# Shaping a nanobody against a DUF4286 family protein

An arginine on one strand of the target, a DUF4286 family protein, offered a binder both a positive charge and a long side chain to pack against. Around it lay more strand surface and a helical region of mixed polar and hydrophobic residues. All structures and binding effects here were computed, and none has been tested by experiment.

Target sequence: MTQKNGNAPSQHIGTTVLVVTMEVDEADEVEFNKWYNEQHLPERMAIPGYVSARRFKLEVENNNNALKYLCIWEMEDGSPLQSEMYKDQNTHPTELYLRVNETIKARTRGLYHQVYPEPGTSFEDRSGFHGERLPAHP

Starting nanobody sequence: DVQLVESGGGLVQPGGSLRLSCVASGFTFNNYYMGWVRQAPGKGLEWVSEIDFGIVTYYADSVKGRFAISRDNAKNTLYLQMNRLKPEDTAVYYCARGEGLGGRFTYAGQGTQVTVSS

This is the structural model for those sequences.
């Protein structure tokens, strides 16, 4: 484990994220968020190799392509998606999931491996860019 | 209405390859696990392969390393690439929509015949 900034314990930063977006109608948001927060996050996070999960709601977009909800699943690597626990969870859906799944209008999923900085680390240098810049126009 | 239309079957020699396609309509394709099942002459249905929403794939032991499932969510299409085909792969292949992994299929198409014979 690598320590950062003195006494901080080594952070377990994953090398891989699964990025999931979903669209639901406003009328379905309460039950969708209940399922996500109370079942989906806890059950996935119990799988070894998941590091963290954070959910976001869309505030602005520039091209009308973004979906309302985003979840970023951080993992040590891609292996949790091939695990027996992941398979078992998907093999035994709940009635709540089945009901909520019918309300999801659209979704996207992408699996991304960290390319910078070195996988498993974060960019925390706050000194800024000190290279040459173009002059301001008169 | 939910519709699944398979194509791409045919007659092929042992060791050959085929690519099956399944075009889906009547539902939000991206929200469902999709899979392939097959039925050999005189036998029951056999689970072949499943794919989650686009990333994780699963295979029966009898086809691992030879078959590759994939999907194109923009085209509402499921695929099965079948390589190194054997006579034992002879079957009607069905595209299926699942509500989870493990053969929890709720709809299936009409099927496409695959025959592997000398």
């Amino acid at each position: 484990m690598t320590q950062k900034n003195g006494n901080a314990p080594s952070q377990h930063i994953g090398t891989t994220v699964l990025v999931v977006t979903m669209e639901v109608d406003e009328a379905d948001e309460v039950e969708f968020n209940k399922w996500y927060n109370e079942q989906h996050l806890p059950e996935r996070m119990a799988i070894p190799g998941y590091v963290s999960a954070r959910r976001f709601k869309l505030e602005v977009e520039n091209n009308n392509n973004a979906l309302k909800y985003l979840c970023i699943w951080e993992m040590e690597d891609g292996s949790p998606l091939q695990s027996e626990m992941y398979k078992d969870q998907n093999t035994h859906p709940t009635e709540l999931y089945l009901r909520v799944n019918e309300t999801i209008k659209a979704r996207t999923r992408g699996l991304y491996h960290q390319v910078y900085p070195e996988p498993g680390t974060s960019f925390e240098d706050r000194s800024g860019f000190h290279g040459e810049r173009l002059p301001a126009h008169p | 209405d939910v519709q699944l239309v398979e194509s791409g079957g045919g007659l092929v020699q042992p060791g050959g390859s085929l690519r099956l396609s399944c075009v889906a309509s009547g539902f939000t394709f991206n929200n469902y696990y999709m899979g392939w099942v097959r039925q050999a002459p005189g036998k029951g249905l056999e689970w072949v392969s499943e794919i989650d929403f686009g990333i994780v794939t699963y295979y029966a032991d009898s086809v691992k390393g030879r078959f590759a499932i994939s999907r194109d969510n923009a085209k509402n299409t499921l695929y099965l690439q079948m390589n190194r085909l054997k006579p034992e792969d002879t079957a009607v292949y069905y595209c299926a929509r699942g509500e989870g992994l493990g053969g929890r299929f709720t709809y299936a198409g009409q099927g496409t015949q695959v025959t592997v014979s000398s």

With each chain numbered sequentially, not by an antibody scheme, that arginine was R109. In the nanobody's CDR2 loop, D52 formed a salt bridge with it, while F53 and I55 packed alongside. CDR1 reached the target's N90, N101, I104 and R107, and binder positions 99 to 104 lay along the target between K87 and L98. Each variant was made from the baseline, the best design up to that point, and compared with it.

## CDR2 and the helix from L81 to T91

The change from V to A at position 56 left the ranking about the same. This CDR2 valine had packed against the target's L81, a contact that apparently contributed little, although the variant could not be placed reliably. The baseline kept valine.

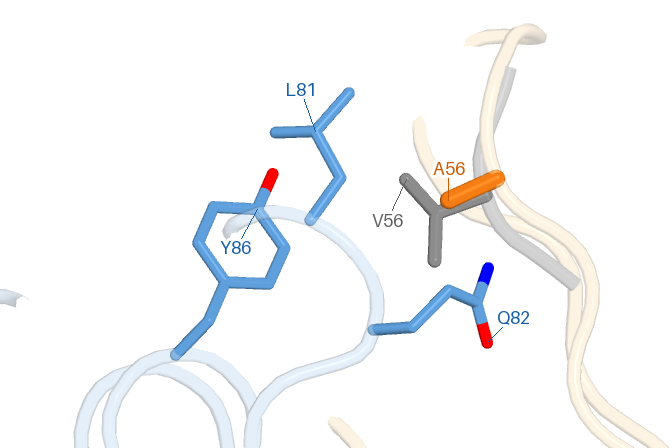
V to A at position 56, with the old side chain in gray, the new one in orange and target residues L81, Q82 and Y86 in blue. Each close-up shows one of several predicted models, with close polar atoms joined by dashes; the text goes by what most predictions agree on, which may be fewer bonds.

Y to I at position 58 was computed to be unfavorable. The CDR2 tyrosine had rested against the target's K87. Isoleucine's contacts were uncertain, but a small branched side chain may cover this helix less well than a broad ring.

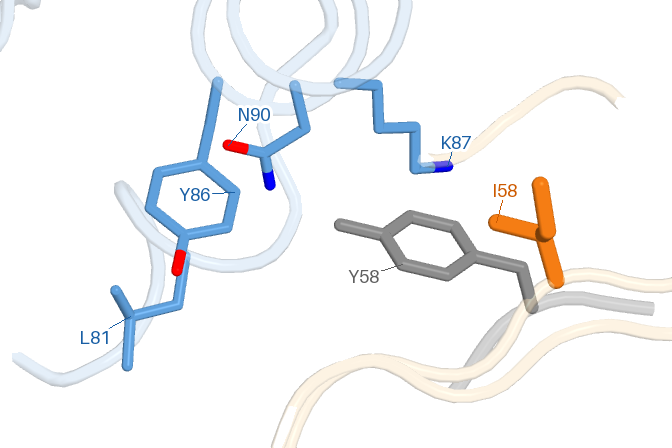
Y to I at position 58, beside target residues Y86, K87 and N90.

A variant combining V to D at position 56, Y to F at position 58 and R to I at position 104 ranked lower. The original residues had touched the target's L81, K87 and P93, respectively. Placing a charge beside leucine could have been costly, but no dependable structure emerged, and the changes could not be judged separately.

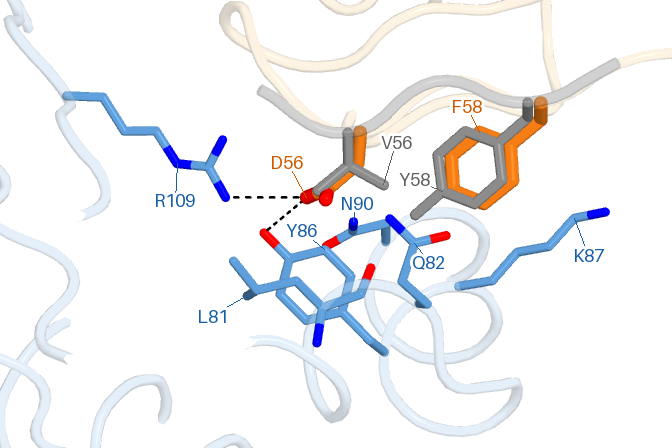
V to D at position 56 and Y to F at position 58, near target residues L81, Y86 and K87.

## The strands and the loop at P93

Together, N to L at position 30, I to L at position 55 and G to L at position 100 were predicted to be neutral. The binder's N30 had hydrogen-bonded to the backbone of target R107, I55 had packed against target R109 and L111, and G100 had only grazed target N90. Where the leucines settled was unclear, and they were not retained.

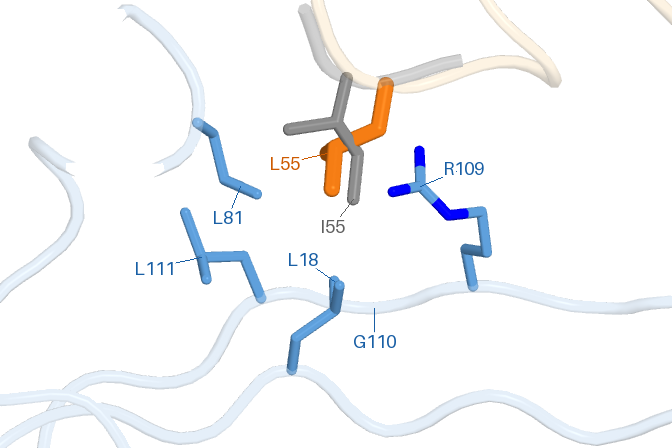
I to L at position 55, among target residues L18, L81, R109 and L111.

R to L at position 104 made no appreciable difference to the ranking. The arginine had leaned on the target's P93. Leucine's placement was unresolved, but the result suggested that a positive charge was dispensable here. The baseline stayed unchanged.

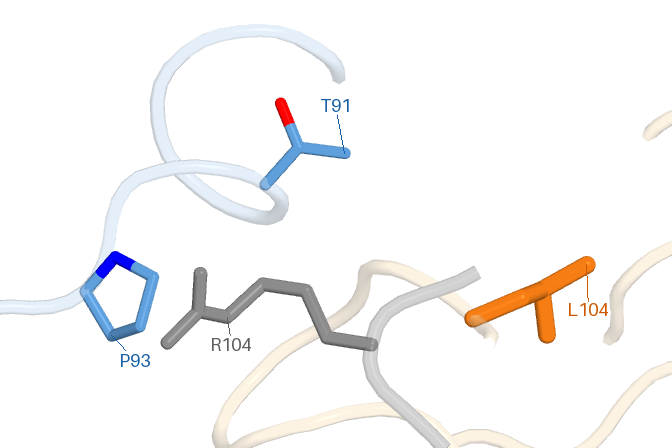
R to L at position 104, next to target residues T91 and P93.

With N to Y at position 31, G to D at position 54 and I to E at position 55, the nanobody was less likely to bind, by the model. In CDR1, N31 had hydrogen-bonded with the target's N101, I104 and R107. G54 had skimmed target R109, and I55 had supplied hydrophobic packing. The new contacts were unknown, but adding acids near an arginine evidently did not guarantee improvement.

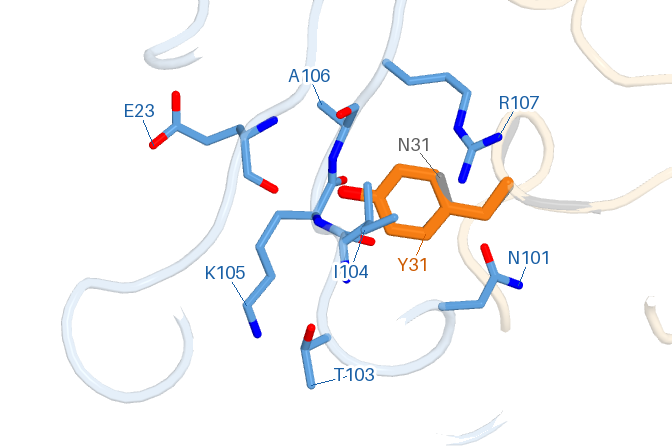
N to Y at position 31, overlaid on the baseline pose with target residues N101, I104 and R107.

On its own, N to E at position 31 was a predicted loss. No trustworthy pose was obtained. Asparagine's short amide can both donate and accept hydrogen bonds, whereas glutamate's longer, charged side chain only accepts them, so it may have fitted poorly beside the backbone of target I104.

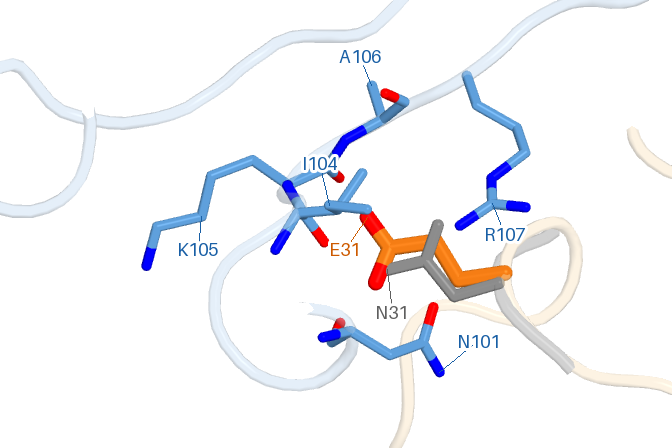
N to E at position 31, overlaid on the baseline pose beside target residues N101, I104 and R107.

## The surface between Y86 and R109

The combination of D to E at position 52, Y to G at position 58 and R to H at position 104 was expected to hurt. The old residues had provided the salt bridge to target R109 and packing against target K87 and P93. A longer acid might have misaligned the bridge, and glycine left no side chain for packing, but without a reliable structure both explanations remained tentative.

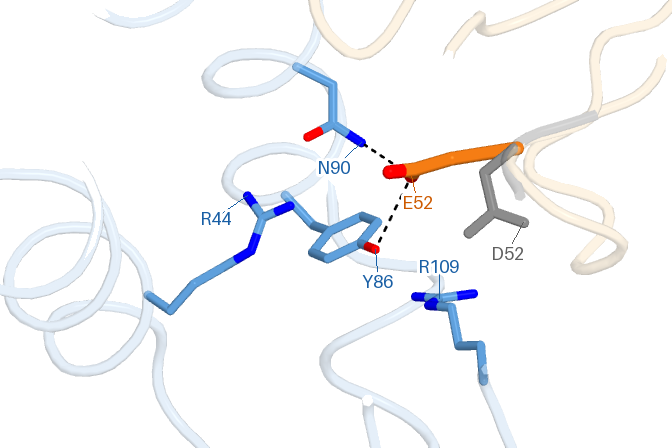
D to E at position 52, with target residues R44, Y86, N90 and R109.

Y to W at position 58 was computed to be favorable and entered the baseline. Where tyrosine had packed against the target's K87, tryptophan packed against its Y86. Elsewhere, binder N31 gained a hydrogen bond to the backbone of target N101, and binder Y32 gained one to target E102. Given the isoleucine result, a large aromatic surface seemed to suit this helix.

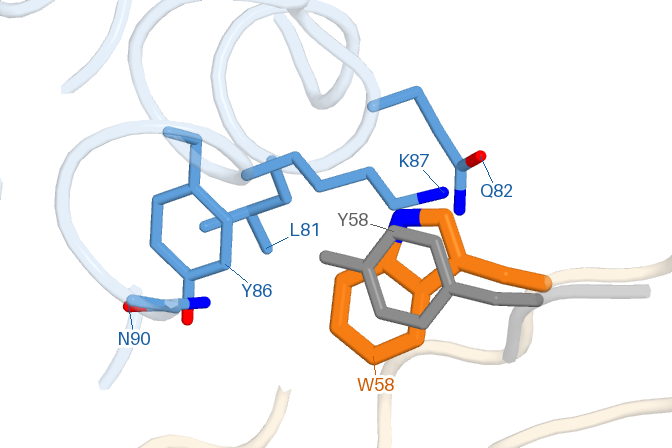
Y to W at position 58, beside target residues Y86, K87 and N90.

F to H at position 53 ranked level with the baseline, so phenylalanine stayed. Histidine preserved this CDR2 position's packing against the target's R107 and R109 and added a hydrogen bond to R107. A polar group must shed water to form such a bond, which may have cancelled the benefit.

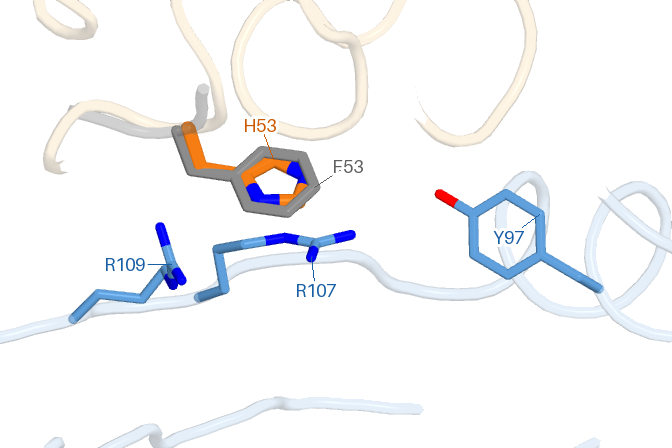
F to H at position 53, with target residues Y97, R107 and R109.

Y to F at position 33, V to A at position 56 and G to L at position 102 together gave a predicted gain, and all were carried forward. In CDR1, F33 lost tyrosine's hydrogen bond to target N90 but packed against both N90 and Y86. A56 still touched target L81, while L102 found no stable contact where glycine had brushed target T91. The binder's D52 gained packing and a hydrogen bond with target Y86, and its L101 stopped packing against N90. Closer engagement of Y86 was a plausible cause, though no single change could be credited.

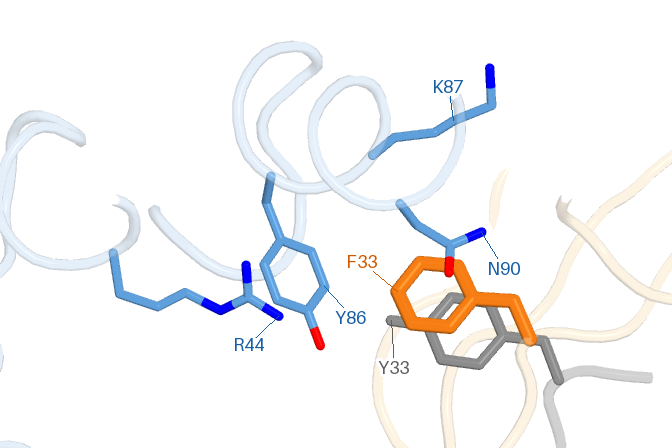
Y to F at position 33, near target residues Y86, K87 and N90.

## CDR1 and the region around E102

A variant carrying N to Y at position 31, F to W at position 53 and E to M at position 99 ranked far lower. N31 had hydrogen-bonded to the target's N101 and I104, F53 had lain against its R107 and R109, and E99 had made only glancing contact. The larger rings may have crowded the site, but the modeled arrangement was too uncertain to confirm this.

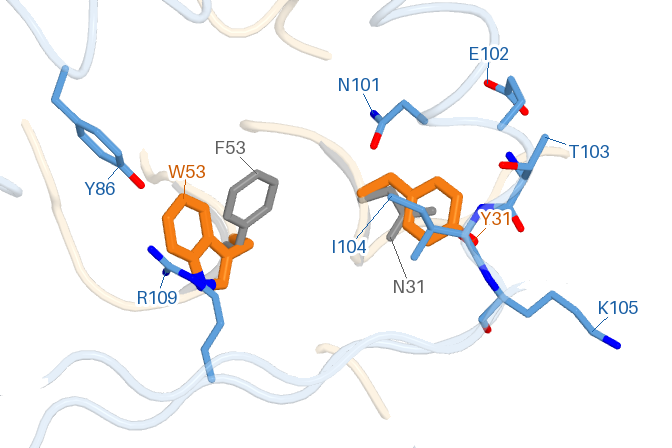
N to Y at position 31 and F to W at position 53, overlaid on the baseline pose with target residues N101, I104 and R109.

With T to L at position 28, Y to R at position 32 and L to Q at position 101, the nanobody was more likely to bind, by the model, and became the baseline. T28 had scarcely reached target I104, whereas L28 packed against target K105 and A106. R32 replaced a hydrogen bond to target E102 with a salt bridge. L101 had by then lacked a steady partner, but Q101 hydrogen-bonded to the backbone of target T91 and packed against P93.

Other contacts shifted too. The binder's I55 gained packing with target L81, and A56 picked up contact with target Y86 as F33 lost it. Binder N31 traded backbone-mediated bonds with target N101 and I104 for a side-chain bond to N101. Each new residue appeared to complement its surroundings, but their individual shares were unknown.

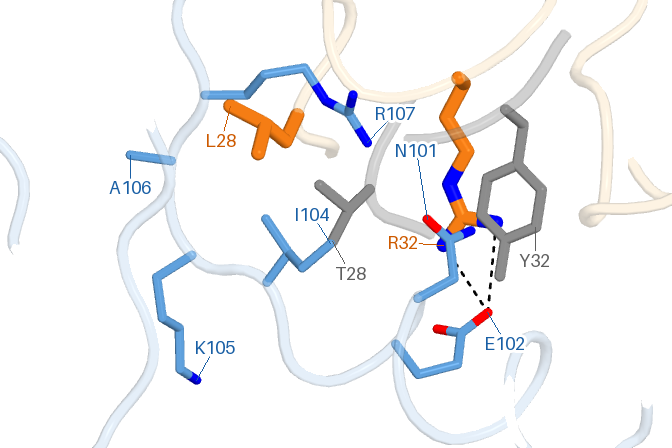
Y to R at position 32 and T to L at position 28, with target residues E102, K105 and A106.

## CDR2 and the neighboring loops

T to H at position 57 was computed to be neutral and was not kept. Threonine had only just reached the target's Q82, and histidine formed no lasting contact, suggesting a peripheral position.

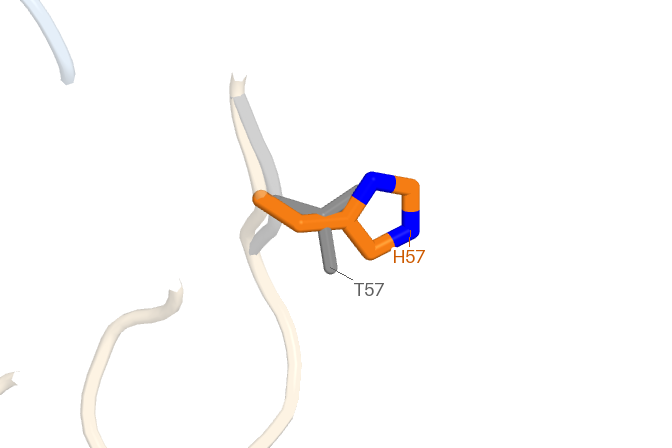
T to H at position 57, with no target residue close enough to be drawn.

Combining N to Q at position 31, D to L at position 52 and E to V at position 99 produced a large predicted loss. N31 had hydrogen-bonded to target N101 and R107, and D52 had engaged target Y86 and R109. E99 had sat near the like charge of target E102. The new pose was unreliable, but any relief of that repulsion was probably outweighed by disruption of the polar contacts.

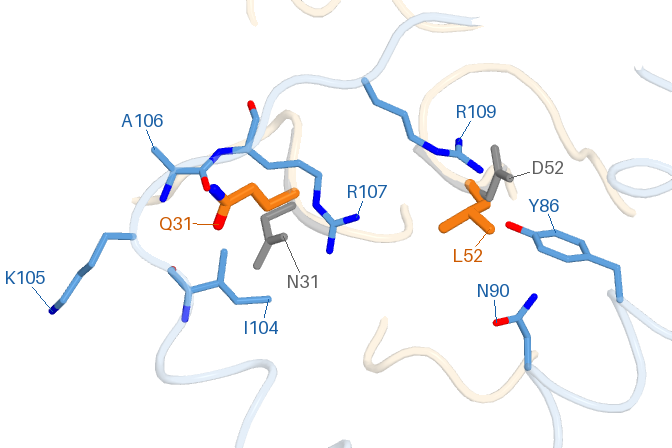
N to Q at position 31 and D to L at position 52, overlaid on the baseline pose with target residues Y86, I104, R107 and R109.

D to W at position 52, I to E at position 55 and Q to Y at position 101 were together expected to hurt severely. They removed the acid paired with target R109, the hydrophobic side chain against target L81 and L111, and the amide bonded to the backbone of target T91. Any of these could have mattered, and the replacements could not be positioned with confidence.

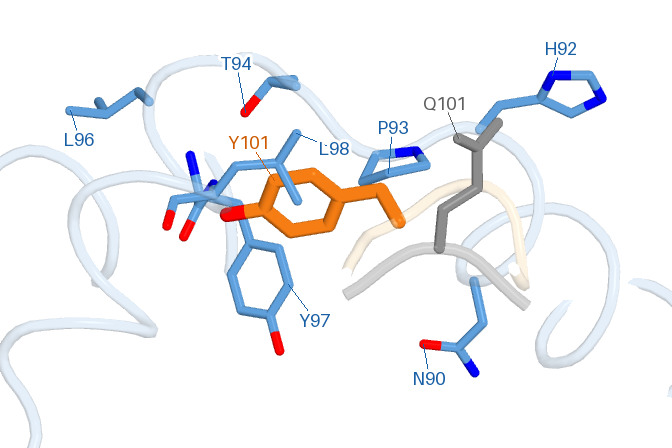
Q to Y at position 101, overlaid on the baseline pose near target residues N90, P93 and Y97.

## The whole interface

The best design ranked far above the start. It carried T to L at position 28, Y to R at position 32, Y to F at position 33, V to A at position 56, Y to W at position 58, L to Q at position 101 and G to L at position 102. In its confidently modeled interface, binder L102 packed against target K87 and N90 and shared a backbone hydrogen bond with N90.

Final nanobody sequence: DVQLVESGGGLVQPGGSLRLSCVASGFLFNNRFMGWVRQAPGKGLEWVSEIDFGIATWYADSVKGRFAISRDNAKNTLYLQMNRLKPEDTAVYYCARGEGQLGRFTYAGQGTQVTVSS

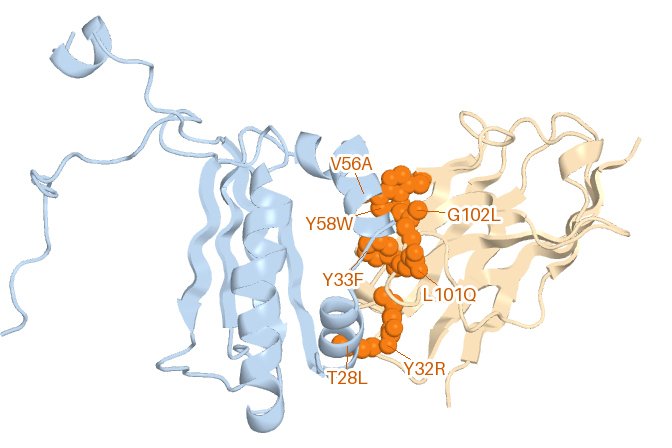
The final complex, with the target in pale blue, the binder in pale orange and the changed side chains as orange spheres.

The predictions favored a large aromatic residue at binder position 58, against target Y86 and K87, where tryptophan gave the only gain traced to a single change. They also favored a short neutral amide at position 31. Around target R109, the preferred designs kept aspartate at 52, a modest ring such as phenylalanine or histidine at 53 and a hydrophobic side chain at 55.

Leucine at binder position 28, a positive charge at 32 facing target E102 and a hydrogen-bonding side chain at 101 were supported only as a group, as were F33, A56 and L102. The predictions argued against glutamate at 31 and isoleucine at 58. Less directly, through combined changes, they warned against enlarging positions 31 or 53, replacing D52, or putting acids at 55 and 56 beside the target's leucines.